# Refining a nanobody against a bacterial toxin

The surface this nanobody covered on its target, a bacterial toxin, combined helices, strands and loops, with charged side chains set among tyrosines and other uncharged residues. All structures and binding effects described here came from computation, not experiment.

Target sequence: MKPFRWSPEKNEIVKAERGMSFERIVVSIEAGGLLDILAHSNQAKYPGQRVLVVACDSYVYLVPFVEEEDYFFLKTVIPSRKATRDYLDQGETDAEK

Starting nanobody: QVQLQESGGGLVEAGGSLRLSCLGSGLNDDVDYMGWFRQAPGKEREFVASIIIFIGLTNYADSVKGRFTISRDNAKNTVYLQMSSLKPEDTAVYYCAGLEDWDEYVWGQGTQVTVSS

Structure prediction before any mutation:
């Protein structure tokens, strides 16, 4: 997997405002927390972007990124209730069947 | 269409308390992050507090930590900012914000808070 890069300025924003960092996301990926990689749902506004679906501390974060020649550039970190329900509620328990 | 409406601003004496409310309309389950920002005259808008709605995880700017508390009433689609021990430097227009559309904020109109000495 190509190395990850990000804006240091954006990293400070996500740390201060969302309690998360790109470093913490990378640690979670390395620990097996990468659940999925999706195409970005809004290609008109965010052309060429894909999304890492990352589990961290029992919650799911969406991490839009662009693939560059030599690295993946992470754009932001967004907490997601919908993704947490979709990936962890189904993946954490076998519901009664 | 998401719309946010702040209320509860006003004039209050230093050391006093005030509770701001942010009512959301047009919200859906995809808006999981909401917060409060403020802008004093001649300054840039600055972060105050945020909440990840589903898990109740909160973050605060250092300047308000221990004095302000953000919370949500899920049944009312409302986020609150309880402000205590107010100082004149807390005087600002306070904006509610929701994180929508892949890292874009939706903003309310703002509510003025004025703290007199």
């Amino acid at each position: 997997m190509k190395p990850f890069r990000w804006s240091p300025e954006k990293n400070e924003i996500v740390k201060a405002e969302r309690g998360m960092s790109f470093e913490r996301i990378v640690v979670s990926i390395e620990a097996g927390g990468l659940l999925d990689i999706l195409a970005h749902s809004n290609q008109a506004k965010y052309p060429g972007q894909r999304v890492l679906v990352v589990a961290c501390d029992s919650y799911v974060y969406l991490v839009p990124f662009v693939e560059e020649e030599d690295y993946f550039f992470l754009k932001t970190v967004i907490p997601s209730r919908k993704a947490t329900r979709d990936y962890l509620d189904q993946g954490e328990t076998d519901a009664e069947k | 269409q998401v719309q946010l409406q702040e209320s509860g601003g006003g004039l209050v004496e230093a050391g006093g308390s005030l509770r701001l409310s942010c009512l959301g309309s047009g919200l859906n389950d995809d808006v999981d992050y909401m917060g409060w920002f403020r802008q004093a005259p001649g300054k840039e808008r600055e972060f105050v507090a945020s909440i990840i709605i589903f898990i109740g995880l909160t973050n605060y700017a250092d300047s308000v930590k221990g004095r302000f508390t953000i919370s949500r009433d899920n049944a009312k689609n409302t986020v609150y900012l309880q402000m205590s021990s107010l100082k004149p430097e807390d005087t600002a227009v306070y904006y509610c914000a929701g994180l929508e559309d892949w890292d874009e904020y939706v903003w309310g109109q703002g509510t003025q808070v004025t703290v007199s000495s």

Residues are numbered sequentially along each chain, without an antibody numbering scheme. All mutations were in the binder, and each round modified the working design, meaning the best one up to that point.

## Round 1: I52T and Y105W

The I52T/Y105W variant was predicted to engage the target far less strongly than the starting design. In CDR2, Ile52 had rested against target Tyr59 and Pro79, while Tyr105 in CDR3 had hydrogen-bonded to target Glu17. The variant could not be placed reliably, so its contacts are unknown. Threonine offers less nonpolar surface and tryptophan lacks the hydroxyl, but neither could be singled out. The starting design was kept.

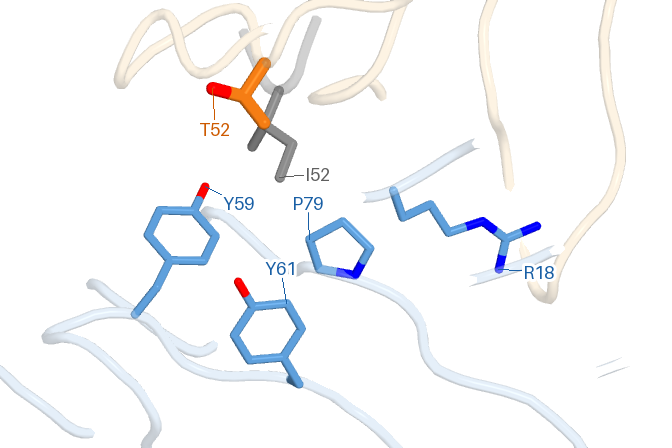
Close-up of I52T with target Arg18, Tyr59, Tyr61 and Pro79, showing the old side chain in gray, the new one in orange and target residues in blue. These views use one predicted model apiece and draw its polar contacts as dashes; only those that persist from model to model count as bonds in the text.

## Round 2: V31I and F54G

V31I with F54G was predicted to enhance affinity. In CDR1, Val31 had made no lasting contact, whereas Ile31 hydrogen-bonded through its backbone to target Arg81, as did nearby Asn28. Gly54 gave up the packing of Phe54 against target Tyr59 and Arg81, and binder Asp32 gained contacts with target Pro79 and Ser80. Removing the ring may have let CDR1 settle closer, although binder Trp102 lost some packing. Both mutations entered the working design.

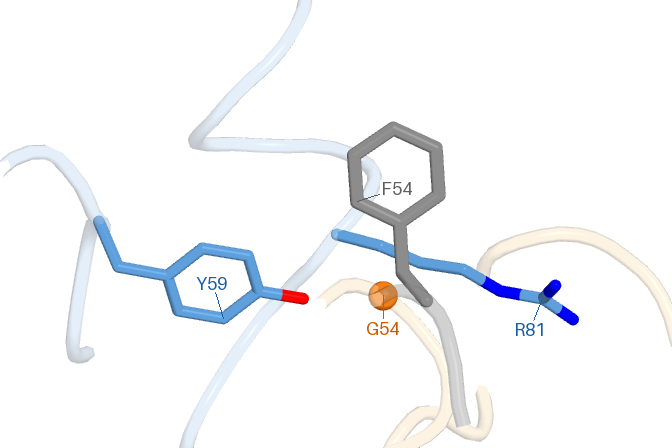
Close-up of F54G with target Tyr59 and Arg81.

## Round 3: D103Y and E104F

Benchmarked against the working design, D103Y/E104F ranked lower for predicted binding. In CDR3, Asp103 had formed salt bridges with target Lys10 and Arg18, and Glu104 with target Lys45. Tyr103 instead lay against target Tyr46, Pro64 and Lys75 and hydrogen-bonded to Gln49, while Phe104 leaned on target Lys45 and Tyr46. The rings may have suited this charged, polar area less well despite their new contacts. The pair was dropped.

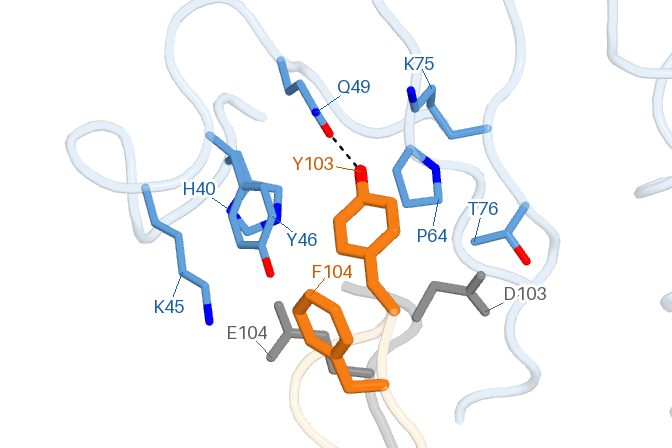
Close-up of D103Y and E104F with target Lys45, Tyr46, Gln49, Pro64, Lys75 and Thr76.

## Round 4: D29E and S50Y

D29E and S50Y made the modelled binder far less sticky toward the target. Glu29 kept the charge of Asp29 but lost its salt bridge to target Arg85 and its contact with Lys82, making a backbone hydrogen bond to Arg81 instead. Tyr50 pressed against target Glu17 and Arg18, replacing the hydrogen bond from Ser50 to the Glu17 backbone. Either site may have needed its shorter side chain. Neither mutation was kept.

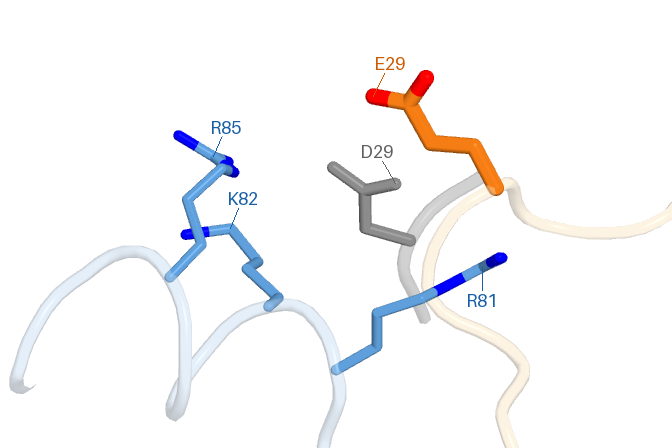
Close-up of D29E with target Arg81, Lys82 and Arg85.

## Round 5: Y33L and W102Y

Predicted target engagement improved with Y33L and W102Y. Leu33 preserved the packing of Tyr33 against target Arg18 and Pro79 but let go of Glu17, which regained a hydrogen bond with binder Tyr105. Tyr102, like the tryptophan before it, touched target His40 and Tyr46, and it reached Val51 and Pro64 while leaving Asn42. Slimmer side chains may have fitted these sites more comfortably. Both were carried forward.

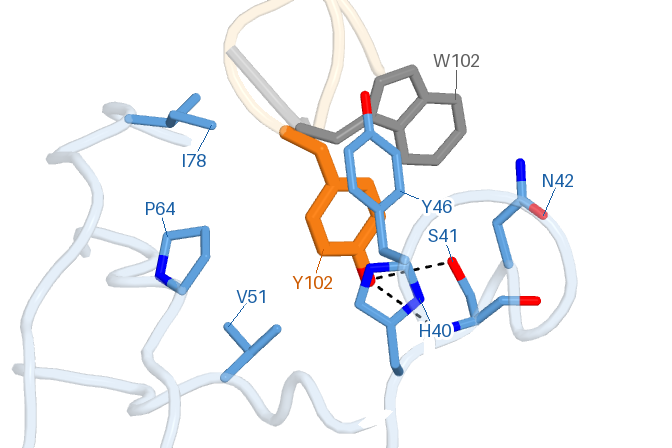
Close-up of W102Y with target His40, Asn42, Tyr46, Val51 and Pro64.

## Round 6: I53L and E100D

Under I53L and E100D, predicted binding was better. Leu53 lay against target Arg81 just as Ile53 had, and Asp100, like Glu100, only grazed target Ile78. These conservative mutations moved a branch point and shortened an acid, and the contacts did not explain the gain. Both joined the working design.

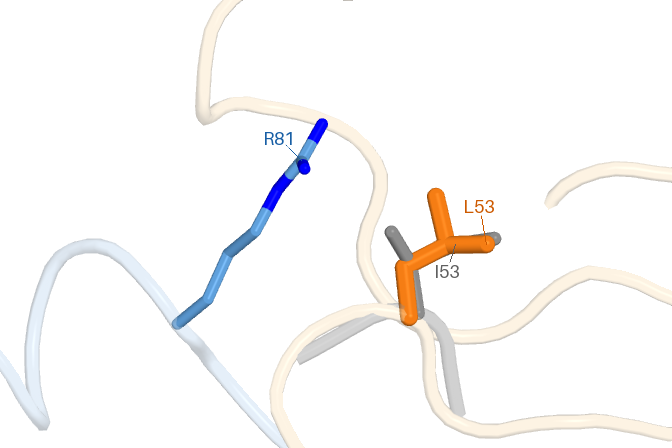
Close-up of I53L with target Arg81.

## Round 7: L33Y and L53I

The L33Y/L53I variant, which restored two starting residues, was predicted to engage the target less strongly than the working design. Tyr33 recovered its hydrogen bond to the backbone of target Glu17 but lacked the contact Leu33 had with Pro79. Ile53 still met target Arg81, while binder Leu99 lost target Ile78. Nonpolar fit around Ile78 and Pro79 may have mattered more than the added bond. The leucines stayed.

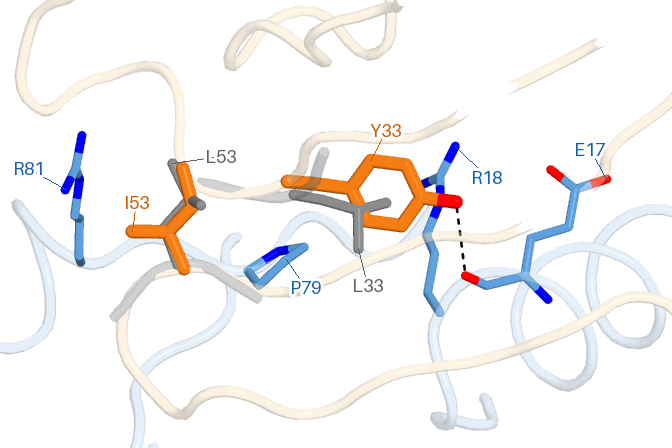
Close-up of L33Y and L53I with target Glu17, Arg18, Pro79 and Arg81.

## Round 8: G54F and Y102W

Another pair of reversions, G54F and Y102W, reduced predicted affinity. Phe54 reached target Tyr59, Arg81 and Thr84, but binder Asp32 lost its packing on Tyr59 and Pro79 and its bond to the Ser80 backbone. This mirrored round 2, suggesting that the ring competed with CDR1. Trp102 kept the hydrogen bonds Tyr102 had made to target Ser41 and Tyr46, though not the packing against Tyr46. The working design was unchanged.

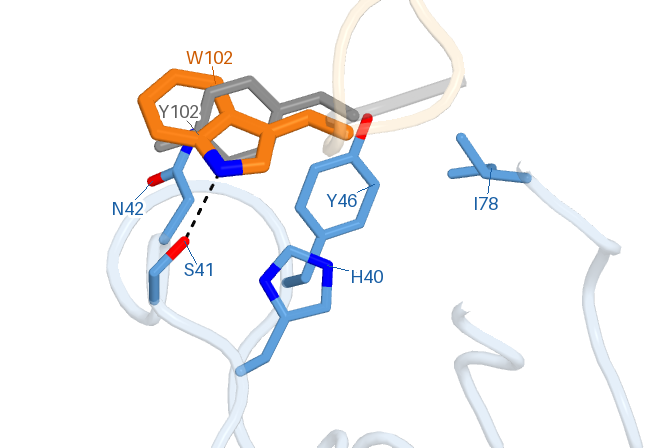
Close-up of Y102W with target His40, Ser41, Asn42 and Tyr46.

## Round 9: D103G and E104L

D103G/E104L ranked about level with the working design for predicted binding. Gly103 and Leu104 made only glancing contacts, giving up the salt bridges to target Lys10, Arg18 and Lys45 and the hydrogen bond to Thr76. Salt bridges can contribute little when water solvates their charges almost as well. By inference, the setback in round 3 owed more to the aromatic replacements than to lost charge. The acids were retained.

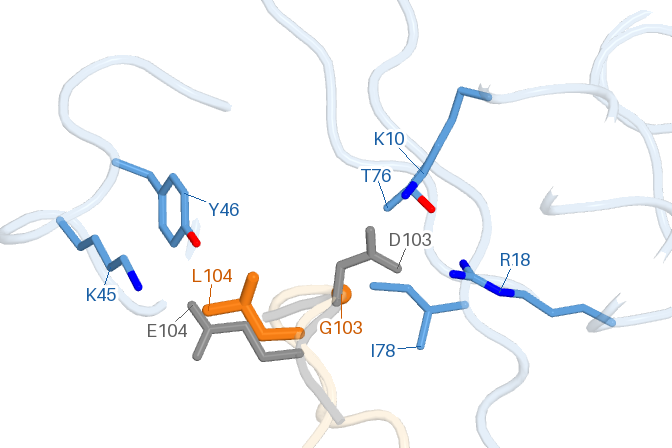
Close-up of D103G and E104L with target Lys10, Arg18, Lys45, Tyr46, Thr76 and Ile78.

## Round 10: N59H and Y105A

N59H and Y105A left the modelled binder about as sticky as before. In CDR2, His59 preserved the hydrogen bond from Asn59 to the backbone of target Gly19 and added packing against Arg18 and Gly19. Ala105 lost the bond to target Glu17, and other CDR3 contacts shifted. Either Tyr105 contributed little or gains elsewhere offset its loss. The pair was not adopted.

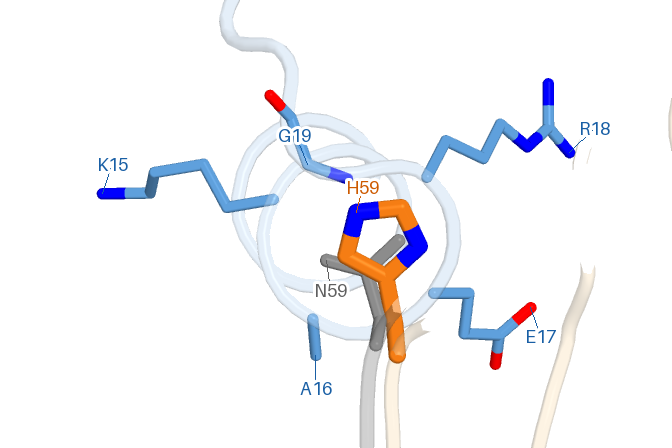
Close-up of N59H with target Glu17, Arg18 and Gly19.

## Round 11: L33D and G54F

Predicted target engagement fell sharply with L33D and G54F. Asp33 still touched target Pro79 but lost the packing of Leu33 against Arg18, despite carrying a complementary charge. Phe54 again covered target Tyr59 and Arg81, while binder Asn28 and Ile31 lost their backbone bonds to Arg81. A charge at a nonpolar contact may have compounded crowding by the ring. Both mutations were discarded.

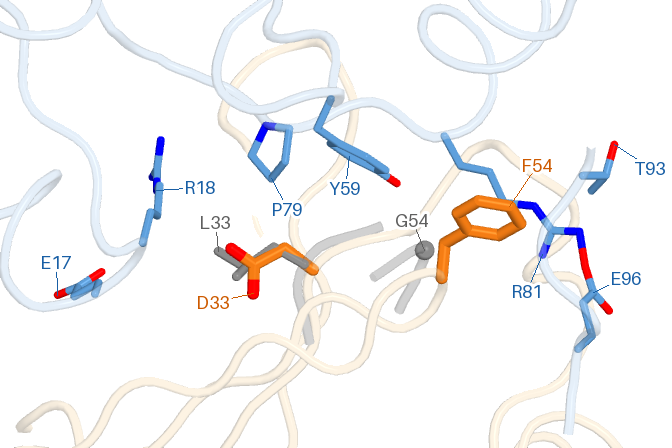
Close-up of L33D and G54F with target Glu17, Arg18, Tyr59, Pro79 and Arg81.

## Round 12: L27I and L53Y

Under L27I and L53Y, predicted binding was worse. In CDR1, Leu27 had only brushed target Arg81, and Ile27 made no persistent contact. Tyr53 kept the packing against Arg81 and added a hydrogen bond, but the backbone bonds from binder Asn28 and Ile31 to that arginine disappeared. The new bond may have come at the expense of CDR1's fit. The working design stood.

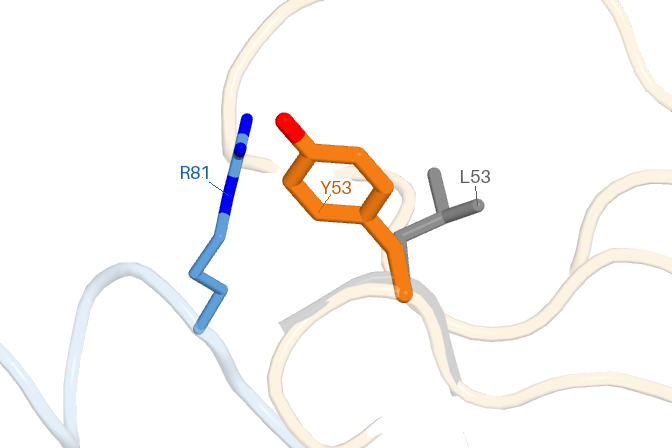
Close-up of L53Y with target Arg81.

## Round 13: D29H and D32V

The D29H/D32V variant was expected to engage the target less strongly than the working design. His29 lost hold of target Lys82 and Arg85. Asp32 had hydrogen-bonded to target Tyr59 and the backbone of Ser80 and Arg81, whereas Val32, with no polar side-chain atoms, simply rested against Ile78 and Pro79. Removing both acids probably weakened the match to this basic patch. Neither mutation was kept.

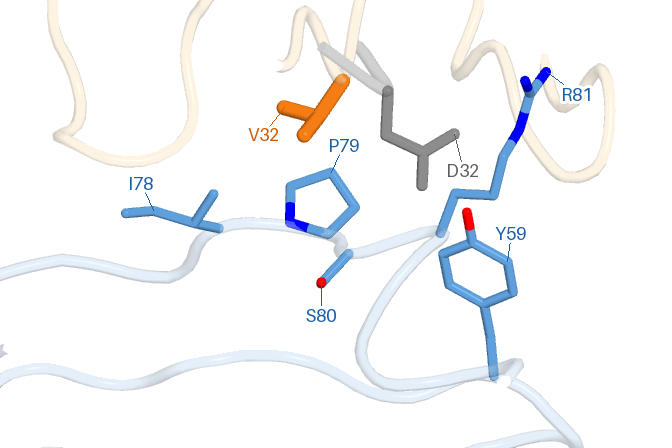
Close-up of D32V with target Tyr59, Ile78, Pro79, Ser80 and Arg81.

## Round 14: D29W and L53Y

D29W with L53Y lowered predicted affinity. Trp29 found no stable contact to replace those of Asp29, although binder Asp30 formed salt bridges with target Arg81 and Arg85. Tyr53 lay against Arg81, and the backbone bonds from binder Asn28 and Ile31 vanished again. That repeat of round 12 suggested that Tyr53 disturbed CDR1. The pair was set aside.

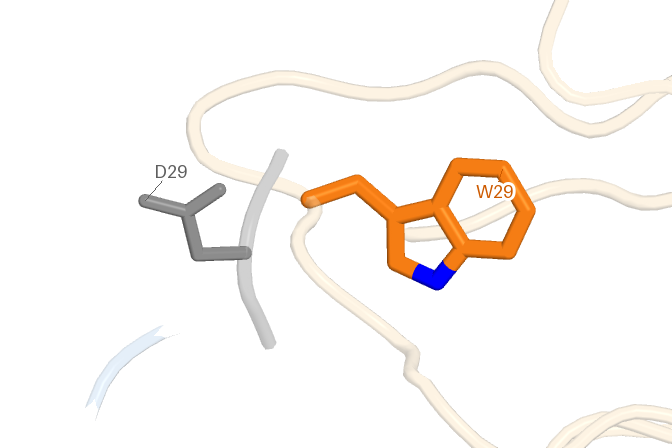
Close-up of D29W, with the previous binder overlaid on the new pose and no target residue near enough to be drawn.

## Round 15: L53E and N59T

Compared with the working design, L53E/N59T ranked lower for predicted binding. Glu53 traded the packing of Leu53 for a salt bridge with target Arg81, and Thr59 lost the hydrogen bond to the backbone of target Gly19. Bonds from binder Asn28 to Arg81 and from binder Asp32 to target Ser80 also went. The new charge pair apparently could not make up for these losses, and the mutations were dropped.

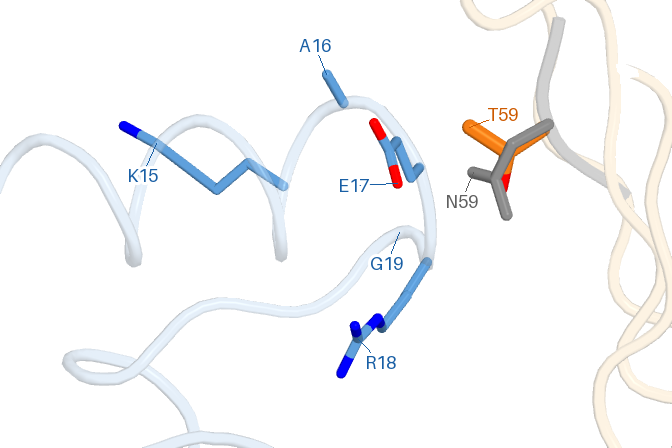
Close-up of N59T with target Lys15 through Gly19.

## Round 16: D32G and D100N

D32G and D100N left the modelled binder roughly as sticky as the working design. Gly32 surrendered the hydrogen bonds of Asp32, and Asn100 remained at the fringe of target Ile78. Binder Asn28, Ile31 and Leu53 lost their contacts with target Arg81, but new backbone bonds linked binder Asp29 to target Lys82 and Leu53 to target Tyr59. Glycine's flexibility may have allowed a compensating arrangement that valine did not. The pair was not adopted.

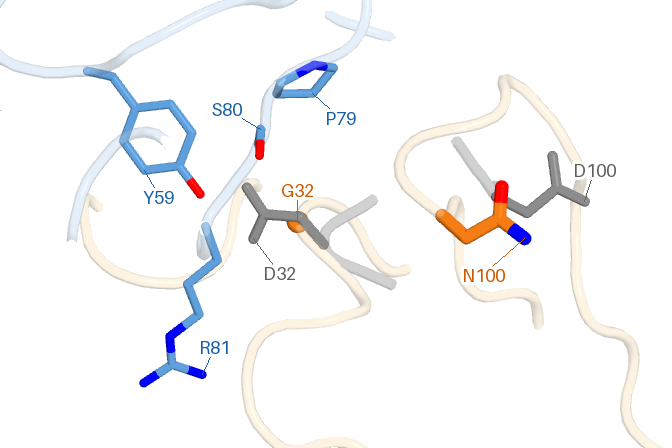
Close-up of D32G and D100N with target Tyr59, Pro79, Ser80 and Arg81.

## The resulting design

The best design overall came from round 6 and carried V31I, Y33L, I53L, F54G, E100D and W102Y. Its predicted binding was far better than the starting nanobody's, and its interface was modelled with confidence.

Final nanobody: QVQLQESGGGLVEAGGSLRLSCLGSGLNDDIDLMGWFRQAPGKEREFVASIILGIGLTNYADSVKGRFTISRDNAKNTVYLQMSSLKPEDTAVYYCAGLDDYDEYVWGQGTQVTVSS

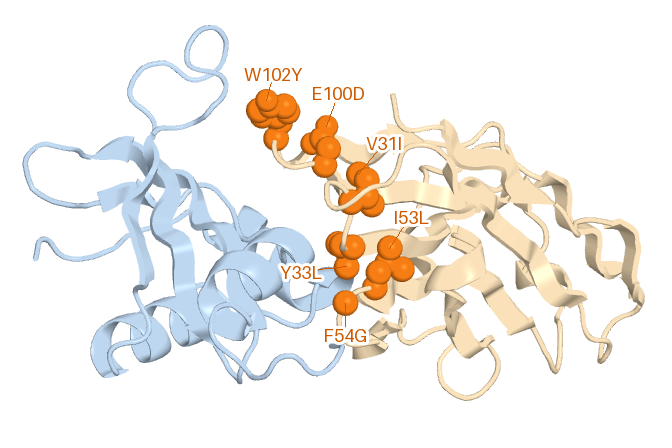
The whole final complex, with the target in pale blue, the binder in pale orange and side chains that differ from the start as orange spheres.

## What this target wants from a binder

Because mutations came in pairs, preferences at single positions remain inferences. The predictions favored a close fit of CDR1 against target Tyr59 and the stretch from Pro79 to Arg85. On the binder, that meant a short acid at 29, backbone bonds from Asn28 and Ile31, and aspartate at 32, although glycine there was tolerated alongside D100N. They also favored leucines at 33 and 53, for packing against target Arg18, Pro79 and Arg81, and glycine at 54.

Elsewhere, the favored design kept nonpolar Ile52 against target Tyr59 and Pro79, and small polar Ser50 and Asn59 bonded to the target backbone at Glu17 and Gly19. Binder Tyr102 sat among target His40, Ser41 and Tyr46, while the neighboring salt bridges from 103 and 104 appeared dispensable.

The predictions disfavored variants with aromatic rings at binder positions 33, 50, 53 or 54, or at 103 and 104 together, and those with acids at 33 or 53. Above all, they argued against adding a contact at the cost of the surrounding loops' fit.